The target is a TubC N-terminal docking domain-containing protein from Pseudomonadaceae.

Target sequence: MAAIDYLKQLGLRAQRKGSRVYVSPKARITDDVRRYVKSHRLELLAELSANDGIARKMHWQITLSGKTLCTMIGEPMTHTEALEAARFRWPDAEVQ

Starting antibody Fv, numbered sequentially along each chain: VH: QVQLVQSGAEVKKPGSSVKVSCKASGYTSTGPNLHWVRQAPGQGLEWIGVIWIYFMVAAYNQKFKGRATITADKSTSTAYMELSSLRSEDTAVYYCAREGRSDYDYYRYFEVWGQGTLVTVSS VL: QIQLTQSPSSLSASVGDRVTITCSASSSVSSIYWYQQKPGKAPKAWIYKTSNLVSGVPSRFSGSGSGTDYTLTISSLQPEDFATYYCQQDDGVPLTFGGGTKVEIK

Every structure and outcome here is a computed prediction, unconfirmed by experiment.

## Round 1

Problem: The starting design has no reliable pose, so heavy Y54's contacts are unknown. Which direction does predicted binding move with heavy Y54→K, in CDR-H2?

Solution: Upward, and this variant becomes the incumbent. The lysine forms a salt bridge with target E84, which may help orient the antibody.

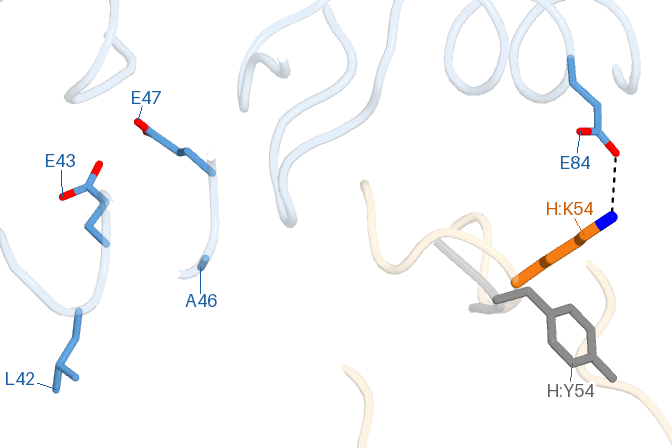
Heavy Y54→K, with the old side chain gray, the new one orange, and target residues, including E84, blue. Only one of the repeated predictions is pictured each time, with dashes for its possible hydrogen bonds; the text follows the consensus of the predictions, so the two can differ.

## Round 2

Problem: In CDR-L3, light D90 makes a salt bridge with target R89 and a backbone hydrogen bond to target W90. Does light D90→T cost any predicted binding?

Solution: Yes, some is lost. Threonine keeps the hydrogen bond and rests against the arginine, so the missing charge is the likely cause.

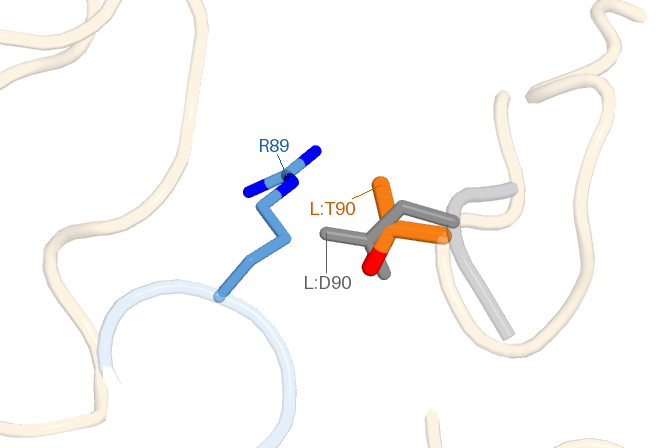
Light D90→T with target R89.

## Round 3

Problem: Heavy Y106, in CDR-H3, lies against target F88. Is heavy Y106→M predicted to bind at least as well as the incumbent?

Solution: Yes, it roughly matches it, but is not carried forward. Methionine finds no stable contact, suggesting that the tyrosine's packing is dispensable.

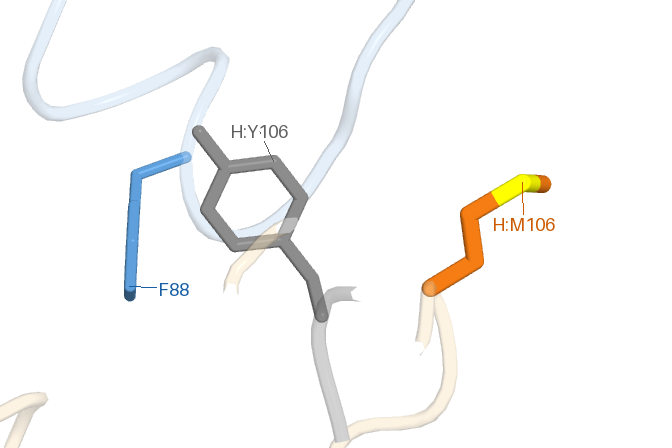
Heavy Y106→M with target F88.

## Round 4

Problem: Light G92, in CDR-L3, grazes target L69. Identify the impact of light G92→L.

Solution: Predicted binding decreases sharply. No dependable pose emerges, perhaps because leucine crowds the target strand.

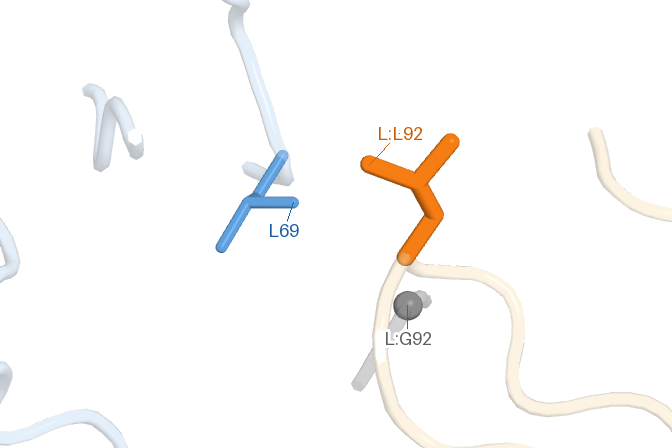
Light G92→L with target L69.

## Round 5

Problem: Is modelled binding worse or better with light G92→I, replacing the same glycine beside target L69?

Solution: Far worse. The antibody again cannot be placed reliably, suggesting that branched hydrophobic side chains fit poorly here.

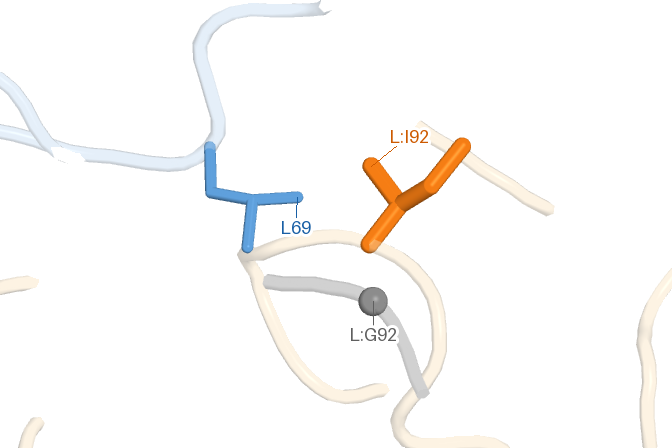
Light G92→I with target L69.

## Round 6

Problem: Heavy V57, in CDR-H2, nestles against target M72, I73, G74 and M77. Which way does predicted binding move with heavy V57→M?

Solution: Steeply downward. The pose becomes uncertain, possibly because methionine suits this patch less well than compact valine.

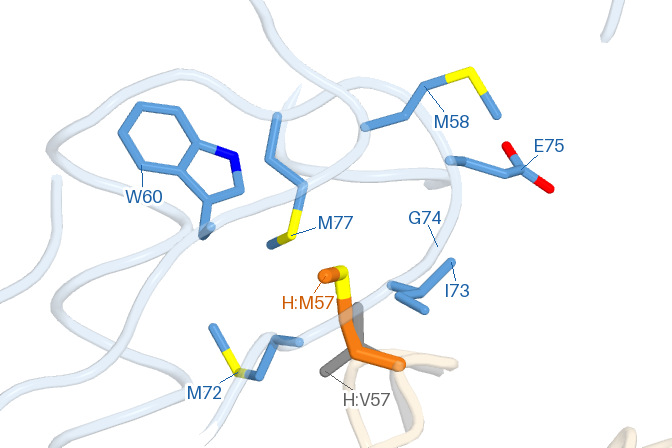
Heavy V57→M with target M72, I73, G74 and M77.

## Round 7

Problem: Light G92 still only brushes target L69. Does light G92→D cost any binding?

Solution: No, predicted binding improves, and the change joins the incumbent. Aspartate forms a salt bridge with target K67, the likely source of the gain. A close approach between two positive charges, heavy R108 and target R89, also disappears.

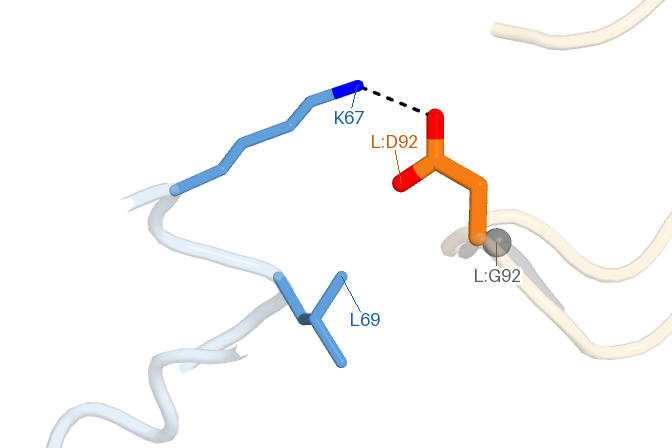
Light G92→D with target K67 and L69.

## Round 8

Problem: Heavy R108, in CDR-H3, hydrogen-bonds to the backbone of target F88 and leans on target R89 and P91. Does heavy R108→M at least equal the incumbent in predicted binding?

Solution: No, it falls short. Methionine touches only target F88, and the lost hydrogen bond and packing probably explain the drop.

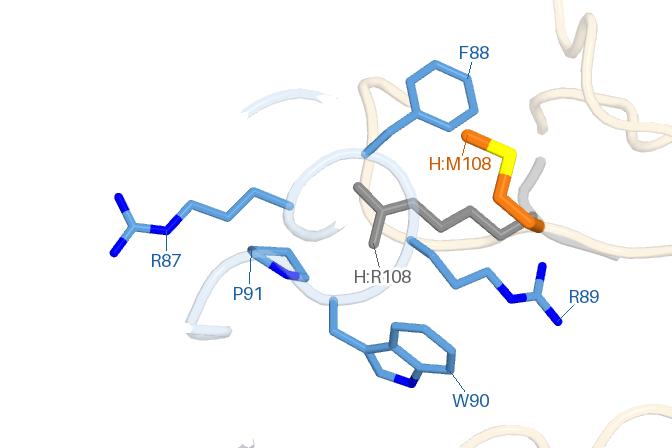
Heavy R108→M with target F88, R89 and P91.

## Round 9

Problem: Heavy V57 contacts target M72, I73, G74 and M77. Identify the impact of heavy V57→L.

Solution: Computed binding decreases greatly, leaving no trustworthy pose. Leucine is also hydrophobic, so shape seems to matter more than greasiness.

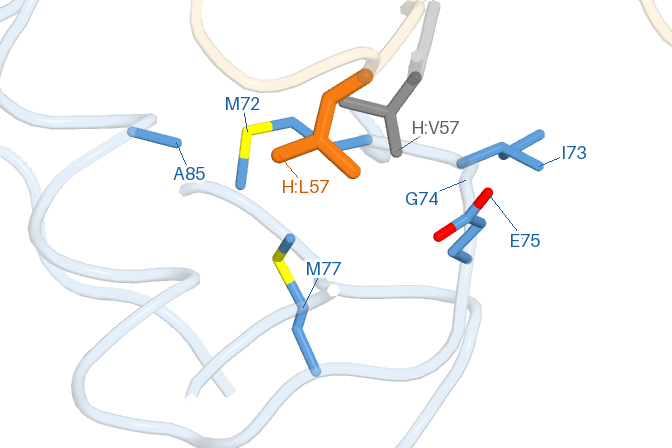
Heavy V57→L with target M72, I73, G74 and M77.

## Round 10

Problem: Light D92 pairs with target K67. Is predicted binding worse or better with light D92→Y?

Solution: Much worse, and the pose is unresolved. Tyrosine removes the charge and adds bulk, and both probably hurt.

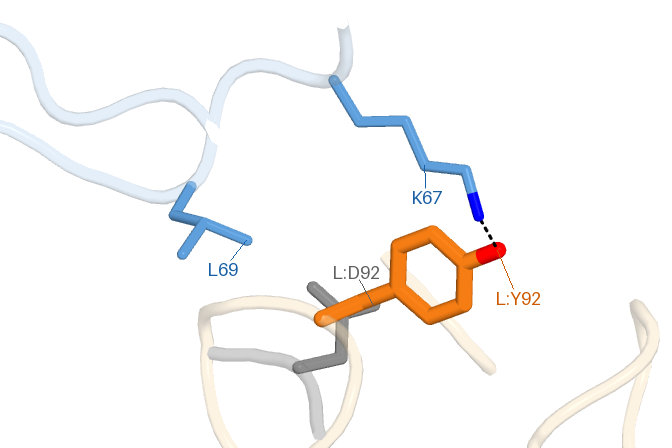
Light D92→Y with target K67 and L69.

## Round 11

Problem: Which direction does modelled binding move when light D92→W replaces the same partner of target K67?

Solution: Sharply downward, again without a credible pose. As with leucine, isoleucine and tyrosine, a bulky uncharged group seems hard to accommodate.

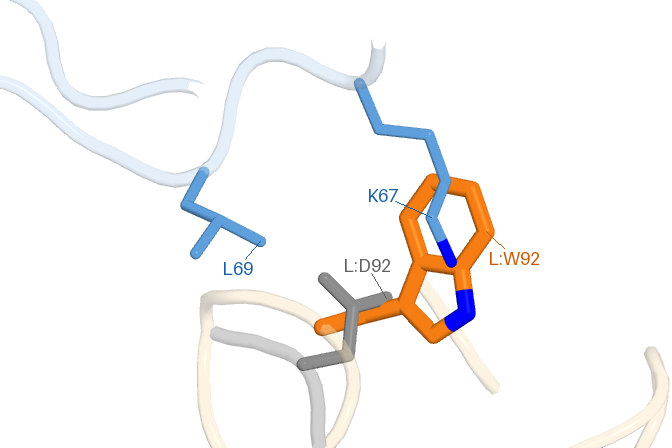
Light D92→W with target K67 and L69.

## Round 12

Problem: Heavy V57 sits on target M72, I73, G74 and M77. Does heavy V57→Q cost anything?

Solution: No, predicted binding roughly holds, though the incumbent keeps valine. Glutamine contacts target M72, G74 and M77 and hydrogen-bonds to the backbone of target G74 and E75. Those bonds may offset losses nearby, including heavy K54's salt bridge.

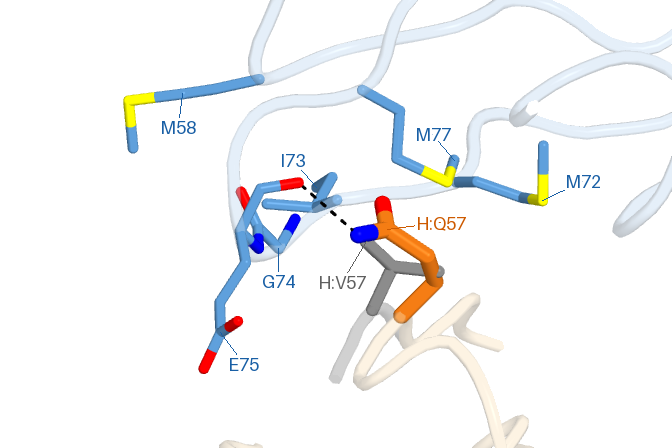
Heavy V57→Q with target M72, G74, E75 and M77.

## Round 13

Problem: Light L95, in CDR-L3, skims target R89 and W90. With the incumbent's predicted binding as the bar, does light L95→E clear it?

Solution: No, it falls below. Glutamate makes no lasting contact despite the nearby arginine, and heavy-chain contacts shift. An unpaired charge may be costly here.

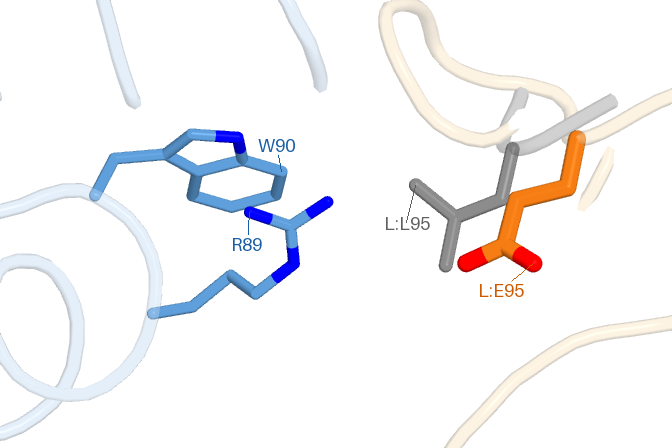
Light L95→E with target R89 and W90.

## Round 14

Problem: Heavy N33, in CDR-H1, presses against target F88. Identify the impact of heavy N33→S.

Solution: Predicted binding decreases severely. Serine hardly reaches the ring, and heavy W52 and F55 alter their contacts, so asparagine may also steady neighboring packing.

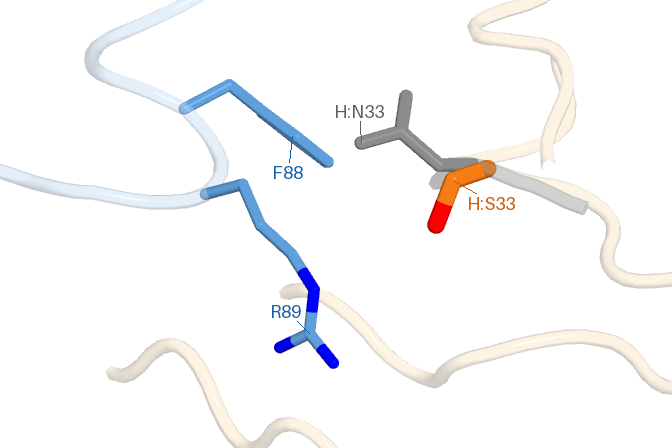
Heavy N33→S with target F88 and R89.

## Round 15

Problem: Heavy V57 still meets target M72, I73, G74 and M77. With light D92 now present, is computed binding worse or better with heavy V57→M?

Solution: Worse, though less drastically than in round 6. Methionine keeps valine's partners, but heavy M56 loses its packing and backbone hydrogen bond with target E75. The longer side chain may displace the loop.

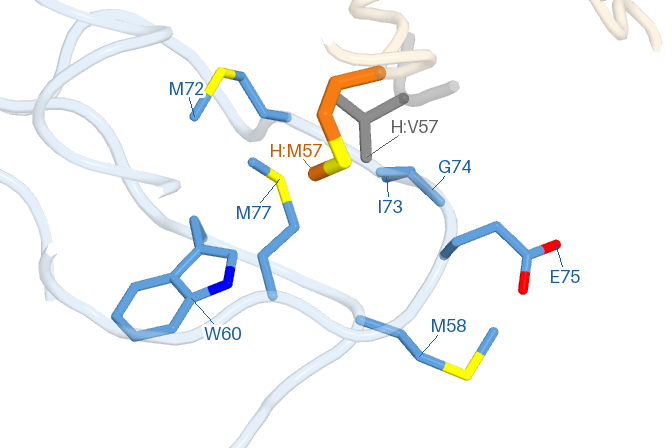
Heavy V57→M with target M72, I73, G74, E75 and M77.

## Round 16

Problem: Heavy W52, in CDR-H2, contacts target I62, M72 and A85, and hydrogen-bonds to that alanine's backbone. Which way does predicted binding move with heavy W52→L?

Solution: Upward, making this the incumbent. Leucine lies against target R89, heavy K54 and F55 reach target F88, and heavy Y60 meets target I73. Heavy K54 loses its salt bridge, and heavy F55 leaves target M77 and E81. The smaller residue may permit repacking that outweighs these losses.

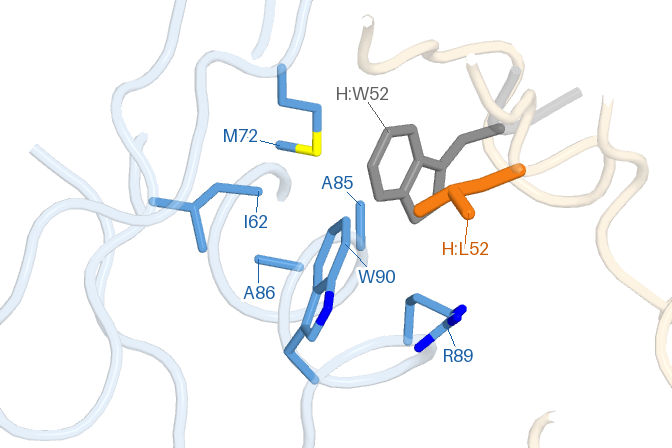
Heavy W52→L with target I62, M72, A85 and R89.

## Round 17

Problem: Heavy N33 remains against target F88. Does heavy N33→W cost any predicted binding?

Solution: Yes, a great deal, and no reliable pose remains. Since the smaller serine also fares badly, this spot probably favors asparagine's size.

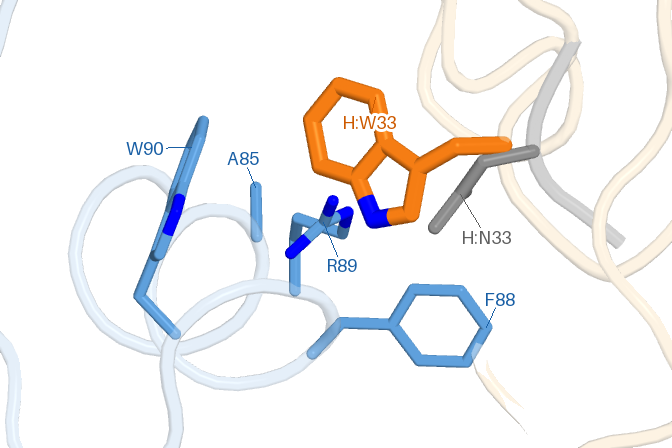
Heavy N33→W, overlaid on the earlier design's pose, with target A85, F88, R89 and W90.

## Round 18

Problem: Light D92 retains its salt bridge with target K67. Is light D92→M expected to bind at least as well as the incumbent?

Solution: No, it falls short. Methionine only grazes target L69. Its flexibility may preserve a pose where branched or aromatic residues do not, but it cannot replace the charge.

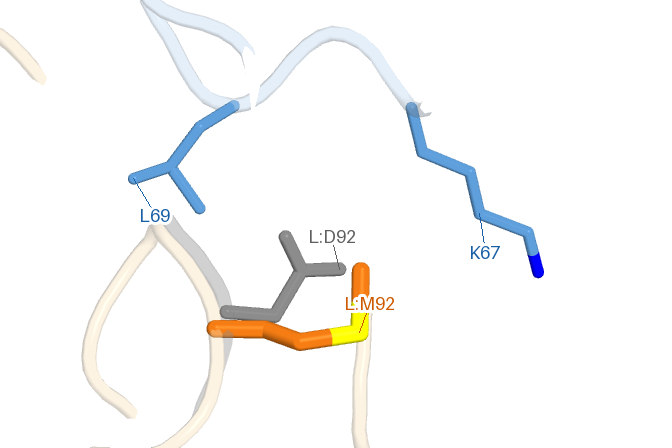
Light D92→M with target K67 and L69.

## What the target favors

The best design carries heavy W52→L/Y54→K and light G92→D, and is predicted to bind far better than the start.

Final sequence: VH: QVQLVQSGAEVKKPGSSVKVSCKASGYTSTGPNLHWVRQAPGQGLEWIGVILIKFMVAAYNQKFKGRATITADKSTSTAYMELSSLRSEDTAVYYCAREGRSDYDYYRYFEVWGQGTLVTVSS VL: QIQLTQSPSSLSASVGDRVTITCSASSSVSSIYWYQQKPGKAPKAWIYKTSNLVSGVPSRFSGSGSGTDYTLTISSLQPEDFATYYCQQDDDVPLTFGGGTKVEIK

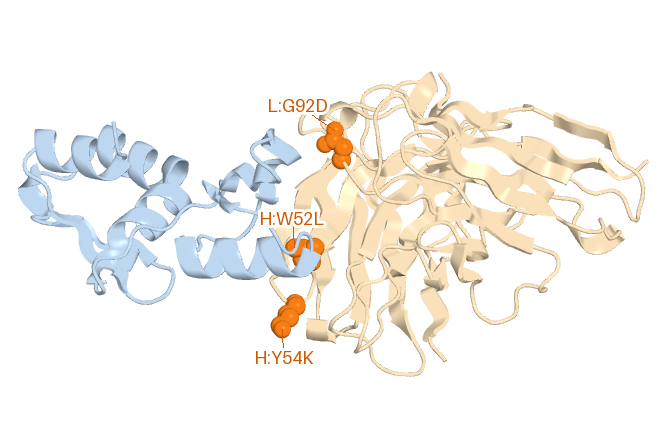
The final complex, with the target pale blue, the binder pale orange, and side chains that differ from the start as orange spheres.

The predictions favor acidic partners for the target's basic residues: light D92 for target K67, and light D90 and heavy E99 (never varied) for target R89. Around target F88 and R89, on a helix, they favor asparagine at heavy 33, leucine over tryptophan at heavy 52, and lysine over tyrosine at heavy 54, although that lysine ends up packing without a salt bridge. Arginine is preferred to methionine at heavy 108, even though it lies near the like charge of target R89 in the final model.

Against target M72 and M77, heavy 57 favors valine and tolerates glutamine, but does worse with leucine or methionine. Untested contacts also line the target strand: heavy A58 makes a backbone hydrogen bond with target I73, and light V93 rests on target L69 and C70.

The predictions argue against bulky uncharged residues at light 92, threonine at light 90, glutamate at light 95, and shrinking or greatly enlarging heavy N33.